Student: The target is S-adenosylmethionine decarboxylase from Bacteroidota.

Target sequence: MHDYNPGLHIVSTFKYTITDQLDAQHCRLHFDKIISATGLHKVGEVYHEFDTGGFTAVICLTESHISIHTWPEHGLATFDVFLSNFNENNSEKAREIYNSTLVFFDATETNKQEIMR

Starting minibinder: GFEELKKEFLDAMEASQKVHEEVKKDPGLAQEYLENMEKRQESFEEKAKAFKNNGLAEVQLEAFKLMVRRAKRIANQ

In silico complex, binder last:
Amino acid sequence: MHDYNPGLHIVSTFKYTITDQLDAQHCRLHFDKIISATGLHKVGEVYHEFDTGGFTAVICLTESHISIHTWPEHGLATFDVFLSNFNENNSEKAREIYNSTLVFFDATETNKQEIMR
Amino acid sequence: GFEELKKEFLDAMEASQKVHEEVKKDPGLAQEYLENMEKRQESFEEKAKAFKNNGLAEVQLEAFKLMVRRAKRIANQ
């Protein structure tokens, strides 16, 4: 049996300006690219677009997840990256996913916490 | 090495995060930030050549291009 190693959970709210490049489809392409580039494995996902232009997404990884919820009418998103450290140290990968996504959205953080759990 | 490349990306991201507020306070800084970000991209691209076919380096290079595009947009406002 393993001793449990807490994973890194990055949670944030950020502000951004909506463009045609920030819909659910482009966000899916971004997440698929960074998940592949960091050697993680996607096991399932839900993306749901709202008629008002926002979307919600939850991406399930082997023992981890990514989630995002956007409100373009407020220029706001909530964003979660959790990667397990149970089998190997993934904390740097979590920060890489987080940082690349903020750049993808051209975002400004308004609140951020890193939690080990 | 690759760690140096990742550090250059993080440093550029940090600079990019604060440019909007600093330019609001002093619009004369916009061109200086653009030139700085262009220099950072040039350095990053050169070092990234050693990591051809590395998927993370490719993602970071594309993100760098987005950060420079933002700096250009700010400088043109």

All structures and outcomes here are computed, not measured, so real binding may differ.

Do the binder edits F9->M and M67->T weaken or strengthen binding?

Tutor: They weaken predicted binding, so the starting design remains the current lead. F9, in helix 1, grazes target N99, S100 and V103, while M67, in helix 3, rests against V103. The variant cannot be placed reliably, perhaps because it offers that valine less nonpolar cover.

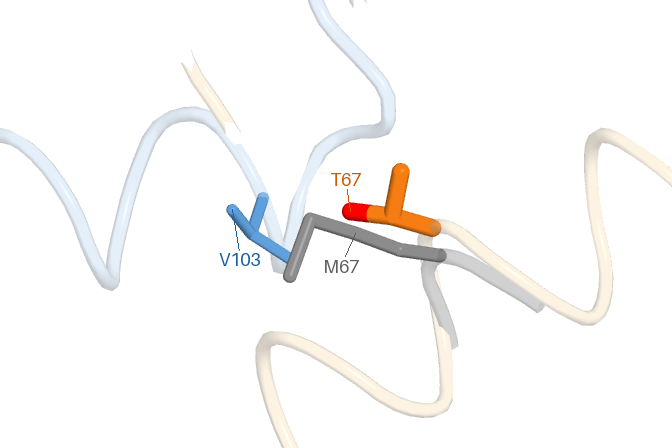
M67->T overlaid on the earlier pose, with the old side chain gray, the new one orange and target V103 blue. Only one of the repeated predictions is pictured each time, with dashes for its possible hydrogen bonds; only those that persist from model to model count as bonds in the text.

Student: I wonder how K6->Y and L56->I affect recognition of the target.

Tutor: Predicted recognition suffers. K6, in helix 1, forms salt bridges with target E92 and E96, and L56, in helix 3, leans on E96. Tyrosine cannot supply that positive charge, a possible cause, though the variant's placement is uncertain.

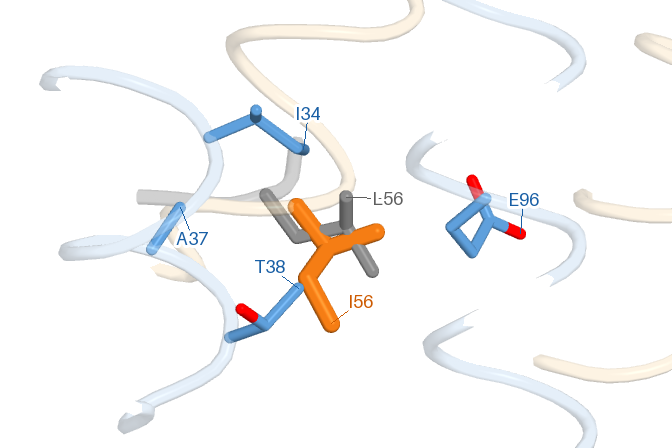
L56->I with target I34, A37, T38 and E96.

Student: Is the variant with L10->F and M67->L going to bind worse?

Tutor: No, it is predicted to bind better and becomes the current lead. In helix 1, L10 only brushes target N99, whereas F10 lies against target E92, R95 and E96. L67 keeps the contact with target V103. Binder F9, Q17 and Q60 gain contacts, although K6 loses its bridge to target E96. The broader ring may help, but neither edit is tested alone.

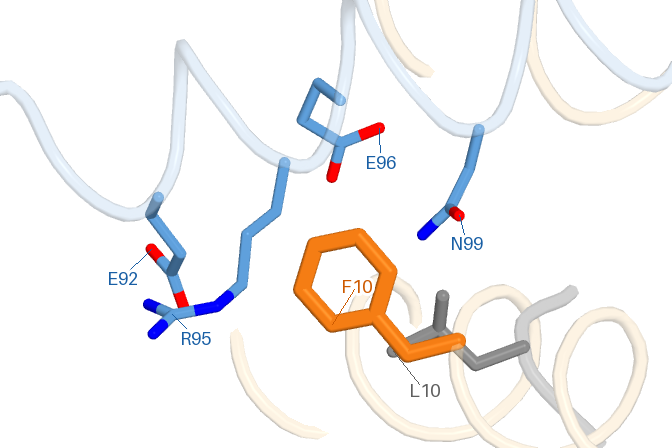
L10->F with target E92, R95, E96 and N99.

Student: Does E3->Q with F10->Y retain, exceed or fall short of the current lead's binding?

Tutor: It falls short in the prediction. Q3 removes a negative charge from helix 1 near target E92, which should help. However, Y10 shifts to target N99, binder F9 loses its contact there, and Q17 loses its hydrogen bond to target A107. The added hydroxyl may disturb the fit.

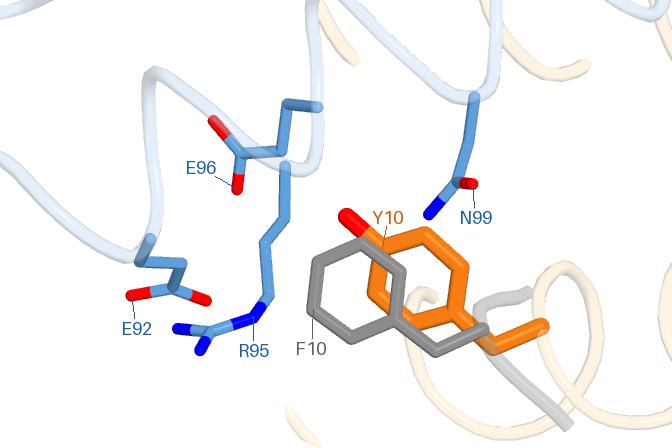
F10->Y with target E92, R95, E96 and N99.

Student: What consequence do E62->Y and L66->A have for binding?

Tutor: Predicted binding becomes much weaker. In helix 3, E62 has no lasting target contact, while L66 covers target V103. Alanine may be too short to do so, but the variant has no dependable placement, and the tyrosine could also contribute.

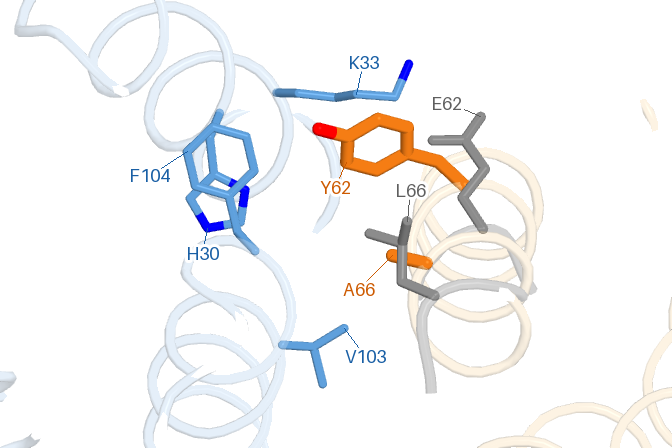
E62->Y and L66->A with target H30, K33, V103 and F104.

Student: Do K6->R and F10->D raise, lower or preserve binding?

Tutor: They preserve predicted binding, and the current lead stays. R6 keeps the salt bridge to target E92. D10 trades the ring's packing for a hydrogen bond to target N99, despite sitting near the negative target E96. A ring here therefore seems dispensable, at least alongside R6.

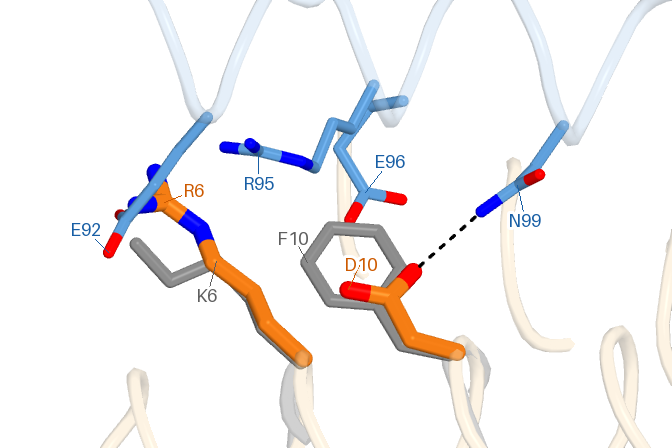
F10->D and K6->R with target E92, R95, E96 and N99.

Student: Do H20->F and E21->K weaken or strengthen binding?

Tutor: They greatly strengthen predicted binding, and both helix 1 edits carry forward. F20 gives up histidine's hydrogen bond to target T108 but still rests against it. E21 has no stable partner, whereas K21 forms a salt bridge with E109 on the same target strand. Binder R70 also gains a hydrogen bond to the backbone of target D106. Pairing opposite charges plausibly helps, though this step cannot separate the edits.

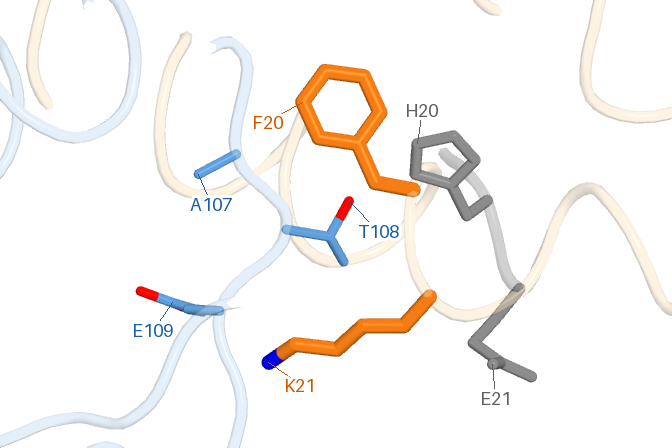
H20->F and E21->K with target A107, T108 and E109.

Student: How do Q41->L and F64->M affect recognition?

Tutor: Predicted recognition improves, making this the current lead. Neither position 41, in helix 2, nor 64, in helix 3, steadily touches the target before or after, so the contacts do not explain the gain.

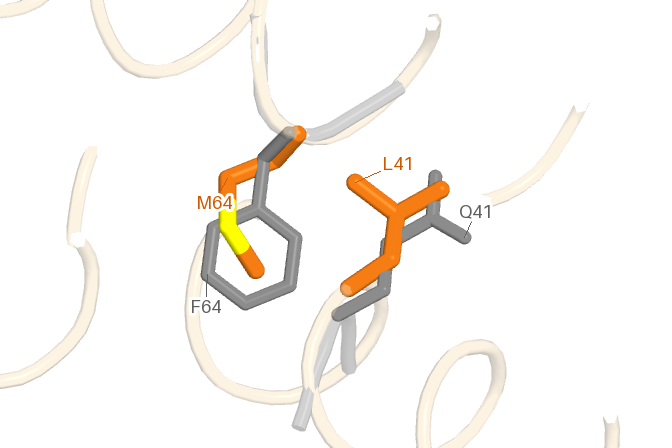
Q41->L and F64->M, with no target residue near enough to draw.

Student: Will the variant with E3->S and V59->A bind worse?

Tutor: Yes, it is expected to bind far worse. S3 removes the like charge near target E92, but A59, in helix 3, loses valine's contact with target K33. Farther away, K21 loses its bridge to target E109. Valine may help seat the whole binder.

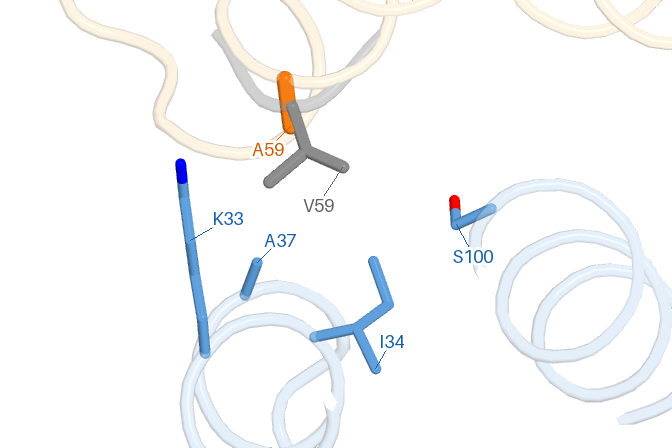
V59->A with target K33, I34, A37 and S100.

Student: Does E3->H with F9->H match, exceed or fall short of the current lead?

Tutor: Its predicted binding falls far short. H3 finds no steady partner, and H9 only skims target E96 and N99, where F9 sits snugly. Binder Q17 and K21 also lose contacts with target E109. The smaller, more polar ring may fill this spot poorly.

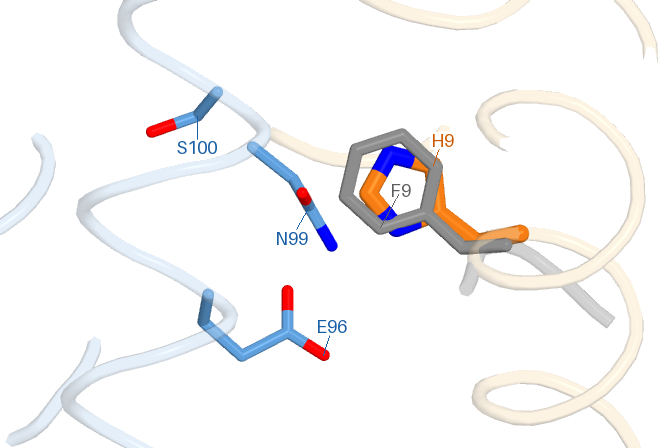
F9->H with target E96, N99 and S100.

Student: What do Q17->V and Q60->H do to binding?

Tutor: Modelled binding becomes much weaker. Q17, in helix 1, hydrogen bonds to the backbone of target A107 and E109, which valine's side chain cannot do. H60, in helix 3, keeps a hydrogen bond to target E96, so position 17 is the likelier cause.

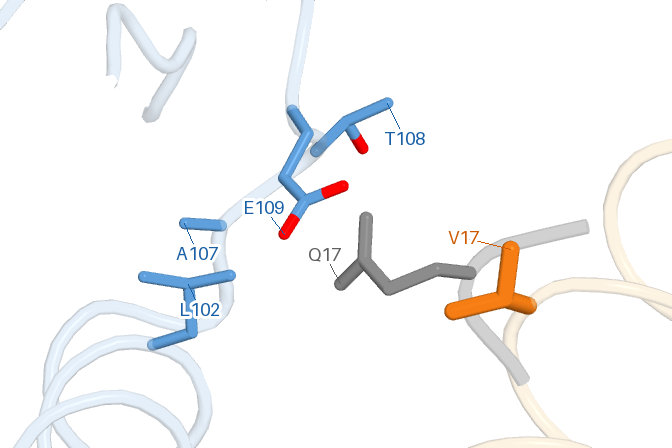
Q17->V with target L102, A107, T108 and E109.

Student: Do G55->P and L66->R raise, lower or preserve binding?

Tutor: They preserve computed binding, and neither is carried forward. In helix 3, P55 settles against target A37, which glycine hardly reaches. R66 keeps leucine's contact with target V103, hydrogen bonds to the backbone of target V103 and F104, and pairs with target D106. Its long chain seems to substitute for leucine, but the extra contacts bring no clear gain.

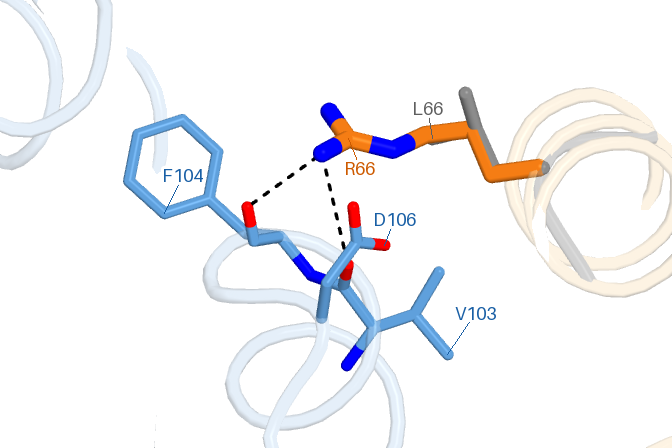
L66->R with target V103, F104 and D106.

Student: Do V59->R and R73->N weaken or strengthen binding?

Tutor: They sharply weaken predicted binding, leaving the variant's placement uncertain. Arginine may crowd or repel target K33, where V59 rests, and neutral asparagine cannot keep the salt bridge from R73, in helix 3, to target D106.

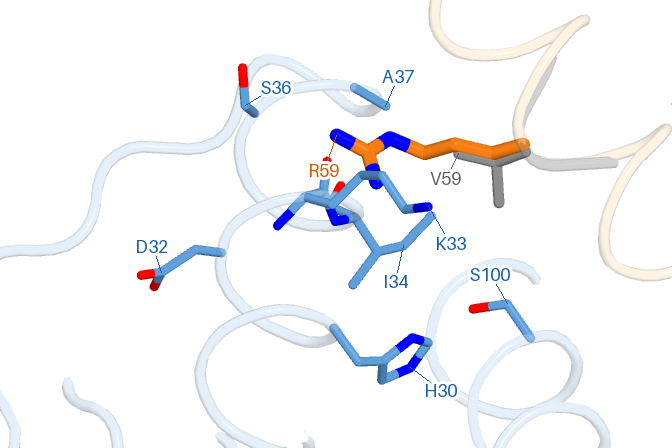
V59->R overlaid on the earlier pose, with target K33, I34, A37 and their neighbors.

Student: I wonder what K21->Y and L56->N mean for recognition.

Tutor: Predicted recognition suffers greatly, and no reliable arrangement emerges. This step removes the charge that pairs with target E109 and the leucine nestled against target A37, T38 and E96. Either loss could matter.

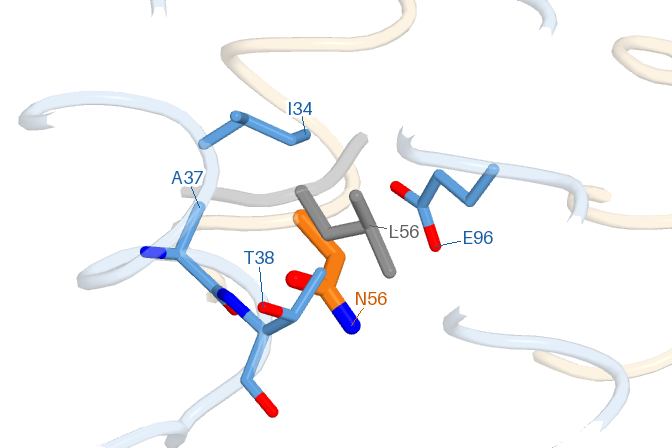
L56->N with target I34, A37, T38 and E96.

Student: Is the variant with F20->I and Q60->Y going to bind worse?

Tutor: Yes, far worse in the prediction. I20 scarcely reaches target T108, and binder Q17 and K21 lose packing against target E109. Y60 keeps glutamine's hydrogen bond and packing with target E96, which points tentatively to the loss of F20.

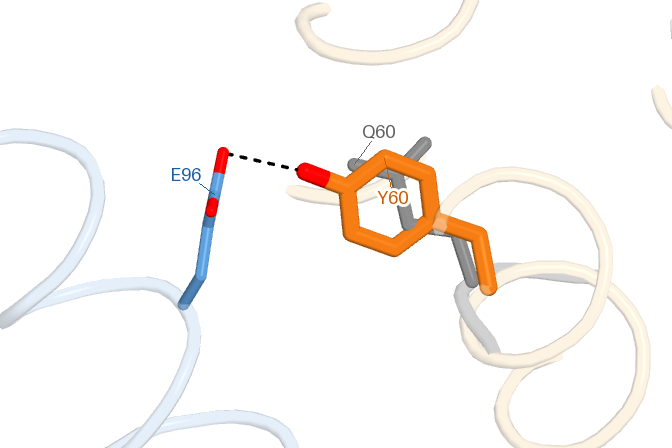
Q60->Y with target E96.

Student: Does E3->R with L56->Q retain, exceed or fall short of the current lead's binding?

Tutor: It is predicted to fall far short. R3 forms no lasting bridge to target E92. Q56 gains a hydrogen bond to target E96 but loses leucine's contact with target A37, and K21 parts from target E109. Leucine's nonpolar shape may matter more than an added bond.

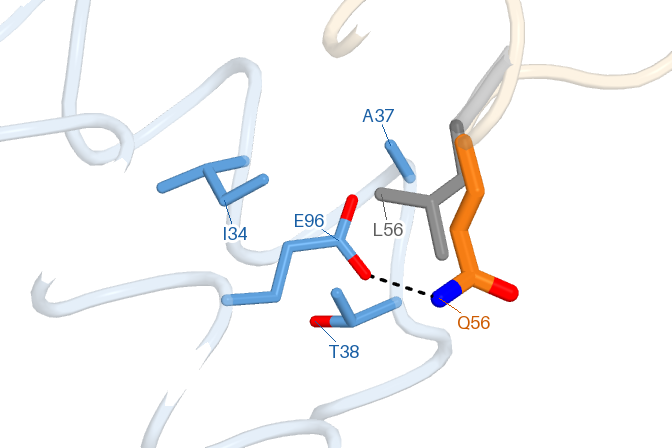
L56->Q with target I34, A37, T38 and E96.

Student: What consequence do Q17->K and F20->Y have for binding?

Tutor: Expected binding becomes much weaker. K17 exchanges glutamine's bonds to the target backbone for a salt bridge with target E109, while K21 loses its own. K17 also approaches the positive target K112, and Y20 only brushes target T108. Any of these changes could contribute.

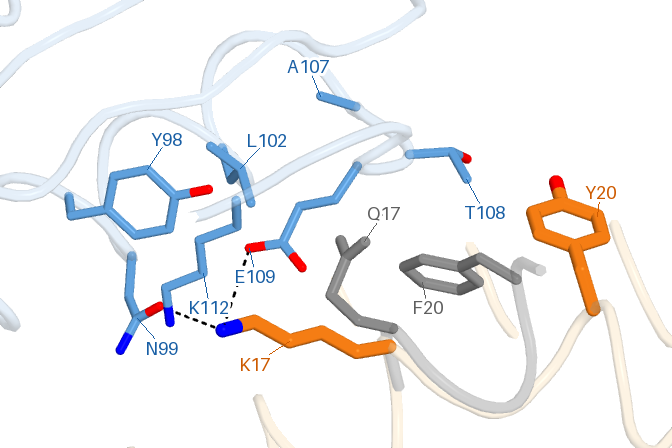
Q17->K and F20->Y with target A107, T108, E109 and K112.

Student: Which design is best overall?

Tutor: The one carrying L10->F, H20->F, E21->K, Q41->L, F64->M and M67->L. It has a confidently modelled interface and is predicted to bind far better than the start.

Final sequence: GFEELKKEFFDAMEASQKVFKEVKKDPGLAQEYLENMEKRLESFEEKAKAFKNNGLAEVQLEAMKLLVRRAKRIANQ

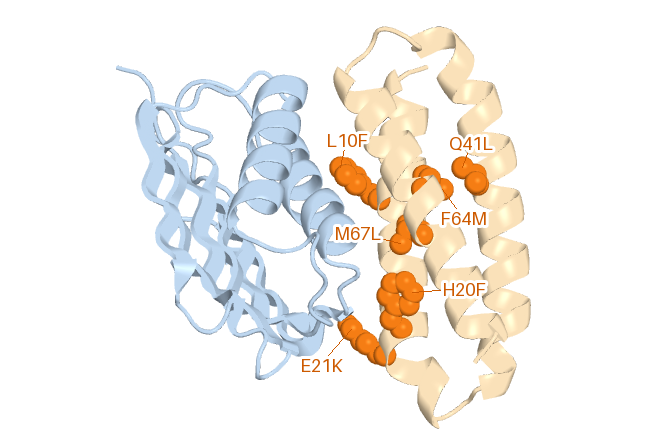
The final complex, with the target pale blue, the binder pale orange and the changed side chains as orange spheres.

Student: What does this target want from a binder?

Tutor: The predictions favor nonpolar packing against its helices, supplied by binder helices 1 and 3. F9 lies against target E96 and N99, L56 against A37 and T38, and V59 against K33, while binder M13, A63, L66 and L67 surround target V103.

Along the target's loop and strand, they favor glutamine at binder position 17 for backbone hydrogen bonds and phenylalanine at 20 against target T108. Positive side chains meet the target's acids: K6 with E92, K21 with E109, and R70 and R73 with D106. Binder Q60 adds a hydrogen bond to target E96.

Positions 10 and 66 allow some latitude, accepting aspartate and arginine respectively. The predictions disfavor alanine at 59 or 66, polar replacements at 9, 56 or 59, replacing Q17 or F20, and removing the charge at 21 or 73. Because every step pairs two edits, these preferences for single positions remain inferences.